Designing a nanobody against EthD

An asparagine stands out among the oily helical side chains at this site on EthD, the ethyl tert-butyl ether degradation protein from Cyanobacteriota. Both its side chain and its backbone hydrogen-bond to a framework tyrosine of the starting nanobody. All structures and binding outcomes here are computed, not measured.

Target sequence: MMIKFVYCIRKRADLSDEEFHTYWREKHEAFIRTLTKTLRAKKYIQSHTINTPINAELVRGRGLDTPAYDGVTEIWWESMEDFLASVNSPEGMEAAQRYIAGRCKLC

Starting nanobody: QVQLQESGGGLVQPGGSLRLSCAASGSSVSNAVMGWYRQAPGKQRELVAAISSGGDTLYADSVKGRFTISRDNAKNTVYLQMNSLKPEDTAVYYCTALDLSDFRYYWGQGTQVTVSS

The two are predicted to dock like this:
Amino acid sequence: MMIKFVYCIRKRADLSDEEFHTYWREKHEAFIRTLTKTLRAKKYIQSHTINTPINAELVRGRGLDTPAYDGVTEIWWESMEDFLASVNSPEGMEAAQRYIAGRCKLC
Amino acid sequence: QVQLQESGGGLVQPGGSLRLSCAASGSSVSNAVMGWYRQAPGKQRELVAAISSGGDTLYADSVKGRFTISRDNAKNTVYLQMNSLKPEDTAVYYCTALDLSDFRYYWGQGTQVTVSS
């Protein structure tokens, strides 16, 4: 059974929305896609939150006490066994450390 | 931050059993991938066993059928039951936690297991 991990993202406070989405789309995504291939991920999806007044209306209507996330990353593996084997391999551990370094530039 | 402390290592005769424990502190590991690695002198560190937050397991071929990884999230602890121990199981055993939110790996200091007559 395929599995999916969903990561909700908030940008660094010192980045404008344009800086965050441009960097994430154009630079960080390419970097992360290279690393997720080493991690044997089957699919990687990047969803960018659009800047619209509806976001605040949805947060308020749902009674949430935090604003909308700036984006969502979804990463898929063929199975839990494939995931465990990947992240516990030497190359997978190295790729995960590079993922941390790349994420720190955005979040 | 997560701190991991292994215990339960020692000297045991071939064919014997040991149970390693790894207590986590600093934060909950209930959502982490937990694992055991070992390193024998002059060899590279190798995976022994891993367990997901949902209880899915992975074992090295060399320990399948002899070792069992388990977790007790209420105690923030992971275990390695080692049965039918062989001299080649002699190594320092390390507990690991992988935080899936940021892919950070945490390591314990290790506990020595020696299998010898």

Numbering runs sequentially along each chain, without an antibody scheme. The asparagine is target Asn88, and its partner is binder Tyr37. Every mutation is in the binder, and each step starts from the best design so far.

Step 1. Q: Where does the Ala32Ile, Val33Ile, Asp102Thr variant stand relative to the start? A: Behind it in predicted binding, so the start stays. In CDR1, Val33 rests on target Phe83 and Leu84, while binder Ala32 and Asp102 make little or no contact. The variant has no reliable pose. Ile33 may crowd the helix, though its effect is not isolated.

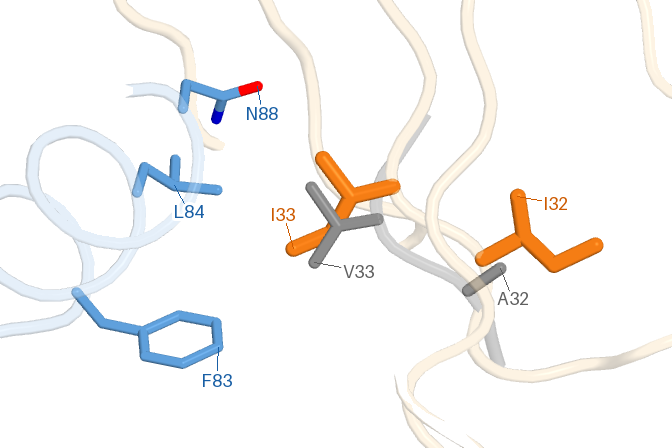
Val33Ile and Ala32Ile near target Phe83, Leu84 and Asn88, with old side chains gray, new ones orange and target residues blue. Dashes in these pictures mark polar contacts in a single prediction; the text goes by what most predictions agree on, which may be fewer bonds.

Step 2. Q: Would I regret ordering Asp56Thr with Arg104Gln? A: No, predicted binding improves, and both carry forward. In CDR2, Asp56 meets only target Met80, whereas threonine also reaches Glu81 and Leu84. Removing a negative charge beside glutamate and adding a methyl group plausibly helps. In CDR3, Arg104 leans on target Ile100, while its replacement only grazes Ala101.

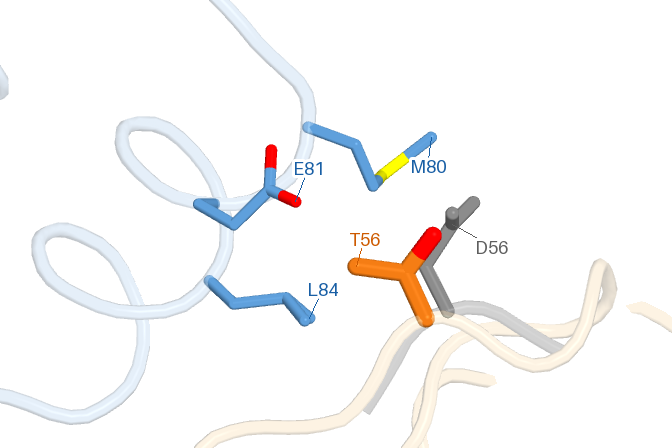
Asp56Thr beside target Met80, Glu81 and Leu84.

Step 3. Q: Do Thr56Gly and Leu58Phe make a better or a worse binder? A: A far worse one, by prediction, and neither is kept. Glycine removes the side chain lying against target Met80, Glu81 and Leu84. Phenylalanine may fit poorly where binder Leu58 meets target Leu84 and Ala85. The variant cannot be placed with confidence.

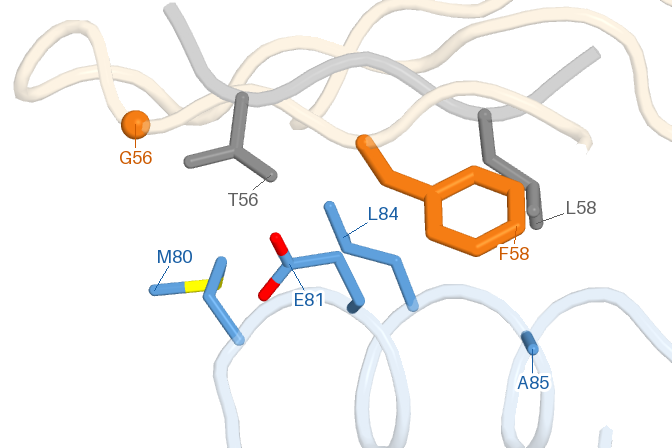
Leu58Phe and Thr56Gly with target Met80, Glu81, Leu84 and Ala85.

Step 4. Q: Do Ser52Asn and Tyr105Met push affinity up or down? A: Sharply down, as computed, so both are dropped. In CDR2, Ser52 contacts target Met80 and Leu84. In CDR3, Tyr105 hydrogen-bonds to the target's Val87 backbone and lies against Met93, Ala96 and Gln97. Methionine has neither ring nor hydroxyl, which may be why no dependable pose emerges.

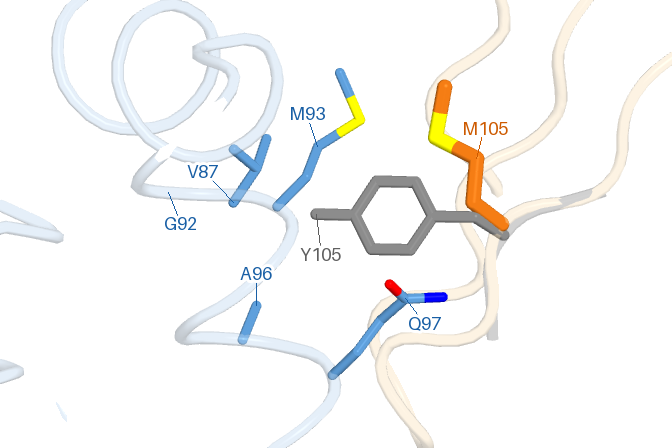
Tyr105Met, laid onto the earlier design's pose, with target Val87, Met93, Ala96 and Gln97.

Step 5. Q: Where do Leu58Trp, Phe103Trp and Tyr105Asp leave the design? A: Far behind in predicted binding, and the set is discarded. Larger rings replace binder Leu58, on target Leu84 and Ala85, and CDR3's Phe103, on target Phe83, Ala96 and Ile100. Aspartate brings charge to the tyrosine's mostly nonpolar patch. The pose is uncertain, and no single mutation can be blamed.

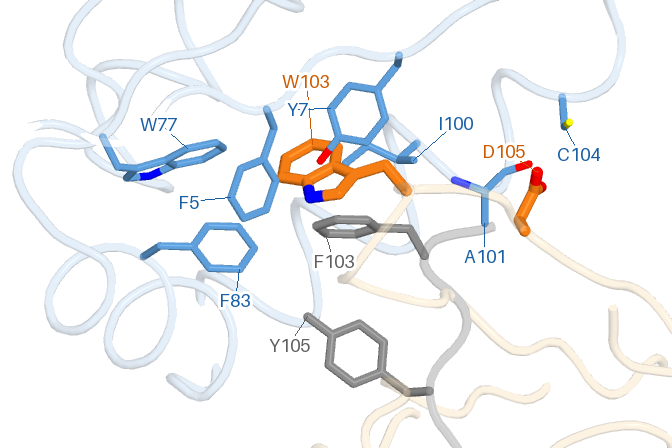
Phe103Trp and Tyr105Asp with target Tyr7, Trp77, Phe83 and Ile100.

Step 6. Q: Is Asp102Thr with Phe103Trp an order I'd regret? A: No, modelled binding improves, and both are kept. Trp103 retains phenylalanine's contacts with target Phe83, Ala96 and Ile100, adds Val87 and Ala101, and hydrogen-bonds to Tyr7. Its larger ring and NH donor probably explain the gain, since binder residue 102 only brushes the target before and after.

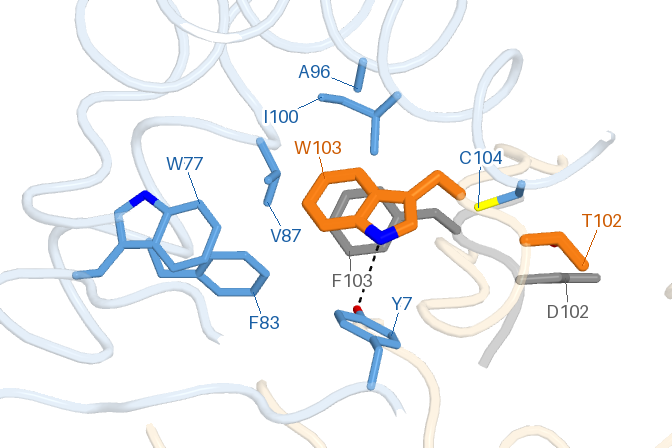
Phe103Trp and Asp102Thr with target Tyr7, Phe83, Val87, Ala96 and Ile100.

Step 7. Q: Is the binder better or worse with Ser53Thr and Ser101Ala? A: Neither; predicted binding stays comparable, and the serines remain. Position 53 in CDR2 has no lasting contact either way. In CDR3, Ser101 skims target Tyr7 and Cys104, and alanine skims only the latter, so little changes at the interface.

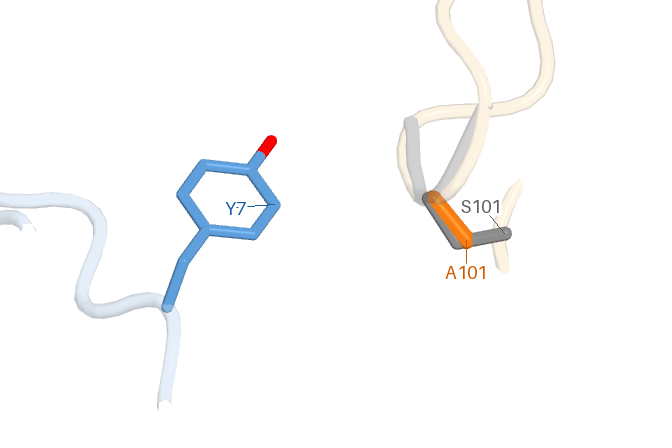
Ser101Ala near target Tyr7.

Step 8. Q: Does affinity go up or down with Leu58Ser and Leu100Ile? A: Far down, by prediction, so neither stays. In CDR3, Ile100 preserves leucine's contacts with target Phe5 and Phe83 and its backbone hydrogen bond to Tyr7. Binder Ser58, however, loses target Ala85 and scarcely reaches Leu84. That lost nonpolar packing is the likelier cause.

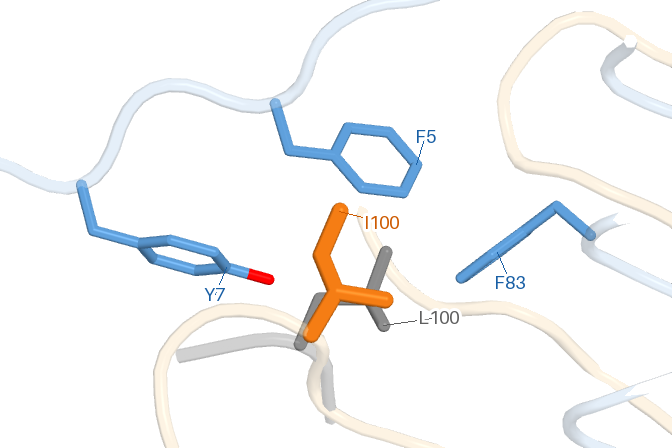
Leu100Ile with target Phe5, Tyr7 and Phe83.

Step 9. Q: Where does the Val29Ile, Ser52Ile, Leu98Phe variant stand against the best design so far? A: Ahead in predicted binding, and all three carry forward. Ile52 adds target Phe83 to serine's Met80 and Leu84, plausibly suiting that oily patch. CDR3 position 98 still rests on target Val87, and CDR1 position 29 still lacks steady contact. Meanwhile, binder Trp103 trades target Phe83, Val87 and Ala101 for Leu35, Leu39 and Ile75, suggesting deeper seating. No one mutation can claim the credit.

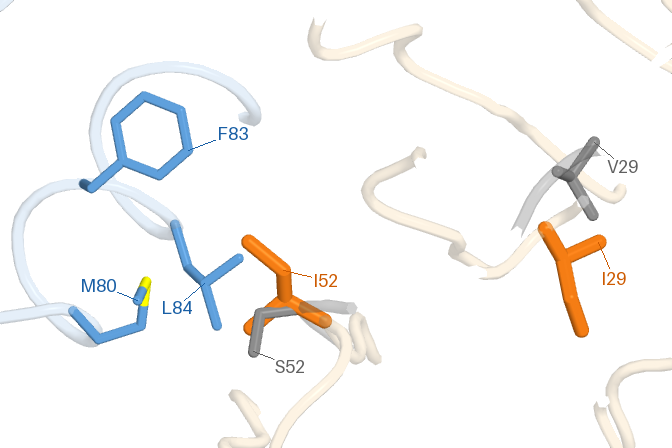
Ser52Ile and Val29Ile with target Met80, Phe83 and Leu84.

Step 10. Q: Would I regret ordering Trp103Leu with Tyr105Ile? A: Probably; computed binding gets much worse, and both are dropped. These smaller aliphatic side chains cannot reproduce the rings' hydrogen bonds to target Tyr7 and the Val87 backbone, and no trustworthy pose results. Hydrophobicity alone seems insufficient for this pair.

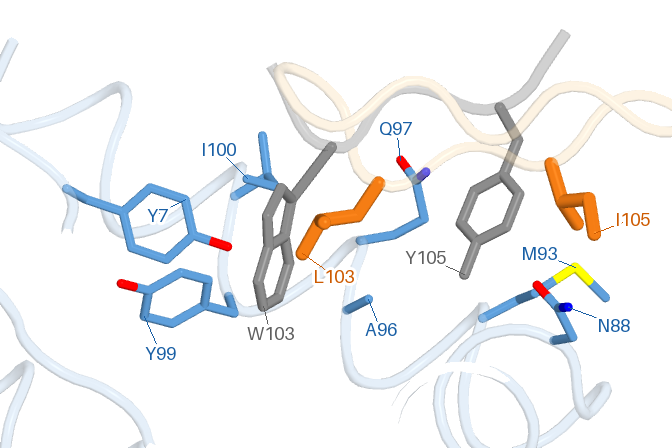
Trp103Leu and Tyr105Ile with target Tyr7, Met93, Ala96, Tyr99 and Ile100.

Step 11. Q: Do Val33Thr and Thr56Asn give a better or a worse binder? A: A much worse one in the prediction, so neither is kept. Thr33 still meets target Leu84, though with a more polar surface. Binder Asn56 keeps target Met80 but loses Glu81 and Leu84. Binder Ile52 also loses target Leu84, and binder Trp103 loses target Ile75 and Tyr99, suggesting a wider loosening.

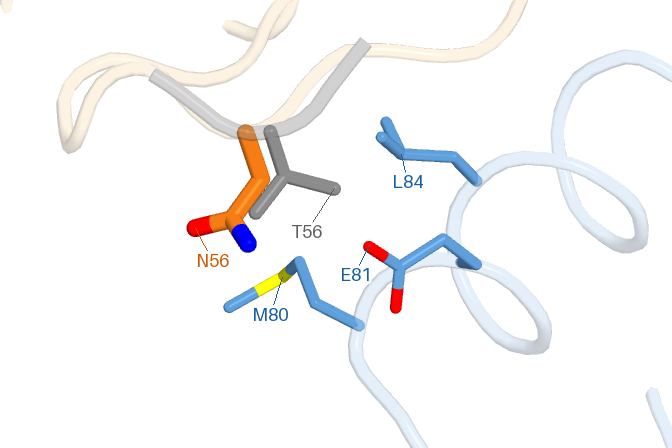
Thr56Asn beside target Met80, Glu81 and Leu84.

Step 12. Q: Which way do Thr56Arg, Gln104Leu and Tyr105His push affinity? A: Steeply down, as modelled, and none stays. Arg56 keeps target Met80 and forms a salt bridge with Glu81, but loses Leu84. Binder His105 retains the hydrogen bond to target Val87 and contact with Met93, but loses Ala96 and Gln97. Binder position 104 remains marginal. The polar contacts apparently cannot make up for lost packing.

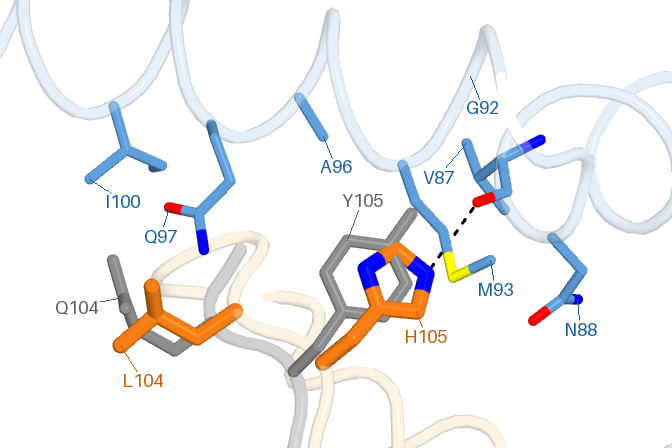
Tyr105His and Gln104Leu with target Val87, Met93, Ala96, Gln97 and Ile100.

Step 13. Q: Where do Ile52Leu and Phe98Trp put the design? A: Far behind in expected binding, so both are discarded. Ile52 fits against target Met80, Phe83 and Leu84, and binder Phe98 against target Val87. Both replacements are hydrophobic, so altered branching or extra bulk may be responsible, but there is no reliable pose to show which.

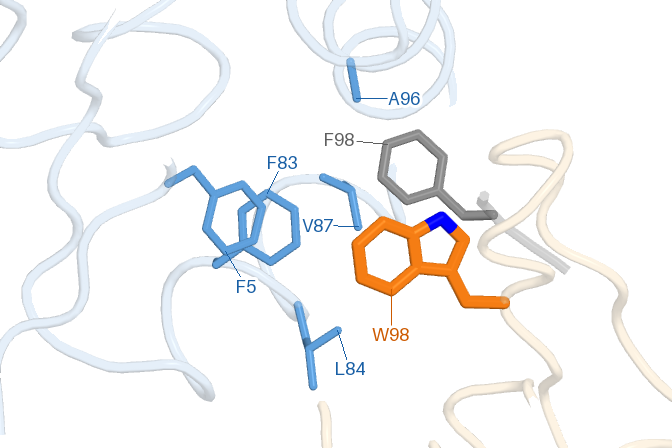
Phe98Trp with target Phe5, Phe83, Leu84, Val87 and Ala96.

Step 14. Q: Is Phe98Leu with Trp103Phe something I'd regret ordering? A: Probably; predicted binding falls greatly, and neither reversion is kept. Leu98 still contacts target Val87. Binder Phe103 touches target Tyr7, Ala96, Tyr99 and Ile100, but loses the hydrogen bond and no longer reaches Leu35, Leu39, Ile75 or Trp77. An underfilled pocket is the likely explanation.

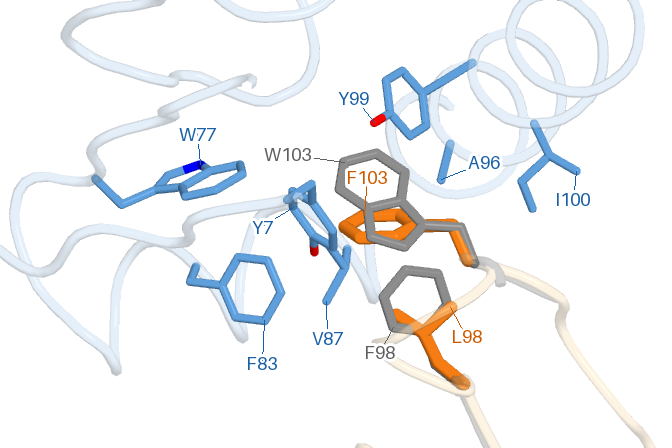
Trp103Phe and Phe98Leu with target Tyr7, Trp77, Val87, Tyr99 and Ile100.

Step 15. Q: Is the binder better or worse with Thr57Ser and Tyr105Leu? A: Far worse, as computed, and both are dropped. The pose becomes uncertain. Thr57 in CDR2 only grazes target Leu84, so suspicion falls on losing the tyrosine's hydrogen bond to target Val87 and its broad, flat packing surface.

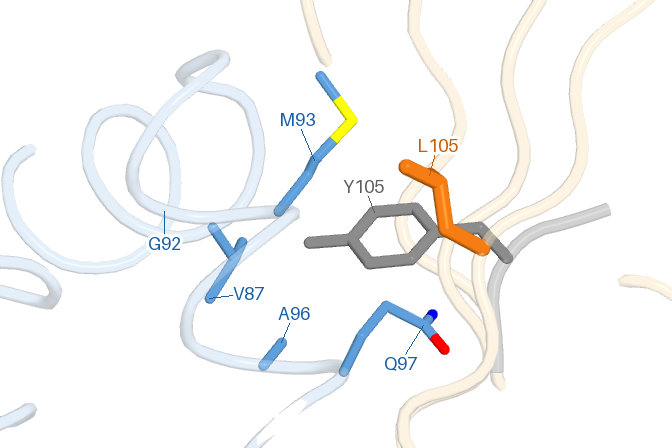
Tyr105Leu with target Val87, Met93, Ala96 and Gln97.

Step 16. Q: Do Leu58Phe, Ser101Asn and Tyr105Ala move affinity up or down? A: Far down, by prediction, so none stays. The pose shifts. Ala105 loses the tyrosine's contacts and merely brushes target Asn88, while binder residue 58 moves from target Leu84 and Ala85 to Met80 and Glu81. Binder residue 101 stays peripheral. Framework Tyr37 swaps its hydrogen bond to the target backbone from Asn88 to Leu84, and new contacts from binder Arg45 and Leu47 apparently do not compensate.

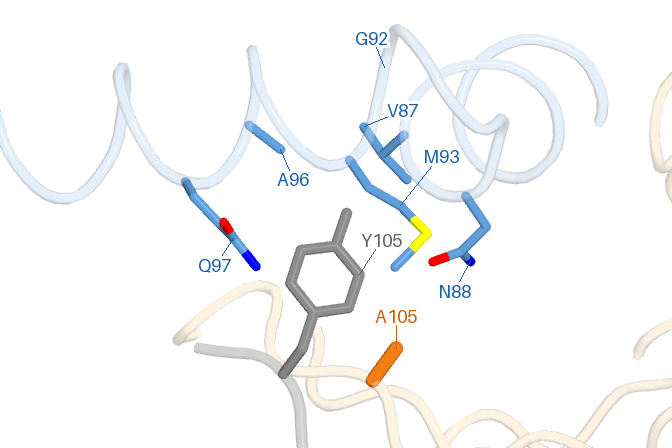
Tyr105Ala with target Val87, Asn88, Met93 and Ala96.

Step 17. Q: Where does the Ala50Gly, Ser101Gly, Tyr105Leu variant stand? A: Far behind in modelled binding, and it is set aside. Binder Ala50, in CDR2, and Ser101 only skim target Asn88 and Tyr7, respectively. Losing the tyrosine's contacts may again explain the unresolved pose, though the glycines could also loosen the loops.

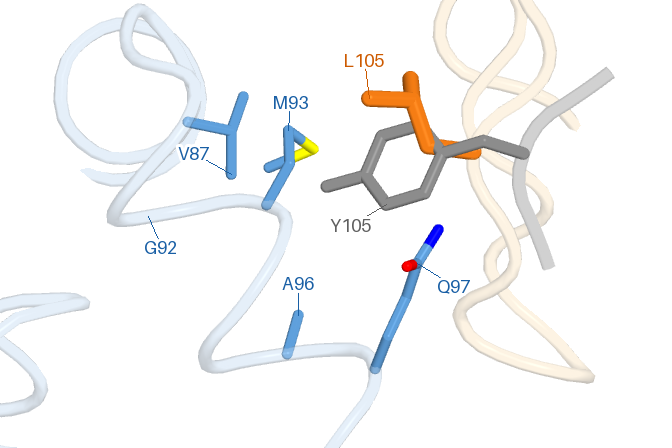
Tyr105Leu near target Val87, Gly92, Met93 and Ala96.

Step 18. Q: Would I regret ordering Val33Pro, Thr57Gly and Tyr105Asn? A: Probably; predicted binding is much worse, and none is kept. Proline and glycine may disturb the binder backbone facing target Leu84, while asparagine seems too short to span the tyrosine's patch. No convincing pose is available to separate these effects.

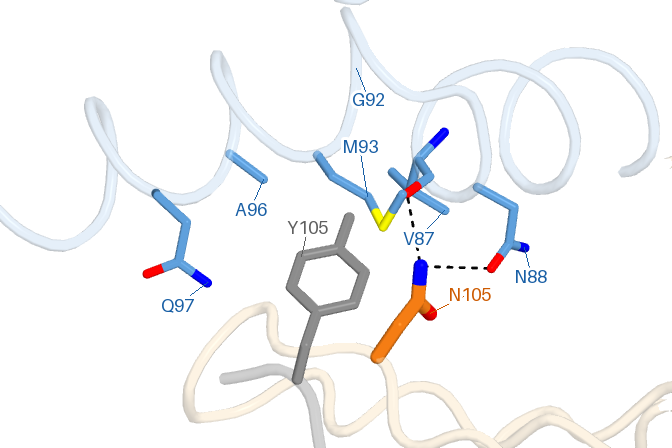
Tyr105Asn with target Val87, Asn88, Met93, Ala96 and Gln97.

The best design overall comes from step 9 and is predicted to bind far better than the start, with a confidently modelled interface. It carries Val29Ile, Ser52Ile, Asp56Thr, Leu98Phe, Asp102Thr, Phe103Trp and Arg104Gln.

Final nanobody: QVQLQESGGGLVQPGGSLRLSCAASGSSISNAVMGWYRQAPGKQRELVAAIISGGTTLYADSVKGRFTISRDNAKNTVYLQMNSLKPEDTAVYYCTAFDLSTWQYYWGQGTQVTVSS

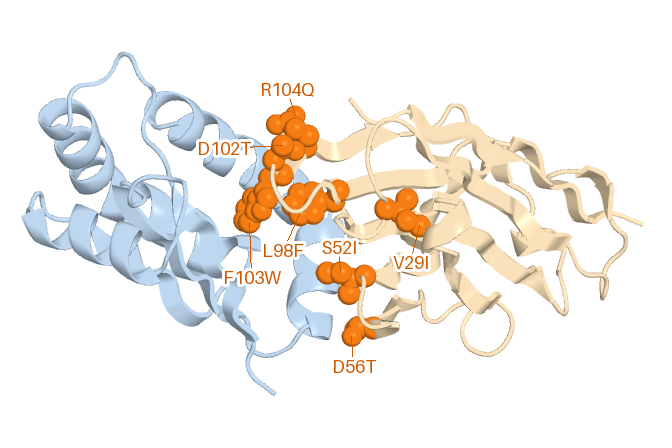
The final complex, with the target pale blue, the binder pale orange and side chains that differ from the start as orange spheres.

What does this target want? Because mutations come in groups, each positional preference is an inference. The predictions favor CDR3 aromatics that both pack and hydrogen-bond. Binder Trp103 bonds to target Tyr7 in a pocket that includes Leu35, Leu39, Ile75 and Trp77. Binder Tyr105 bonds to the target's Val87 backbone while covering Met93, Ala96 and Gln97. Alongside them, binder Phe98 and Leu100 cover target Val87 and Phe83.

Along the target helix from Met80 to Ala85, the predictions favor compact, branched binder side chains: Val33, Ile52, Thr56 and Leu58. Framework Tyr37, Leu47 and Trp107, never varied here, hold the patch around target Asn88 and Met93.

The predictions argue against replacing binder Tyr105, shrinking Trp103, or putting serine or an aromatic ring in place of Leu58. They also discourage assuming that a similar hydrophobic residue will fit, or giving up close packing for a salt bridge.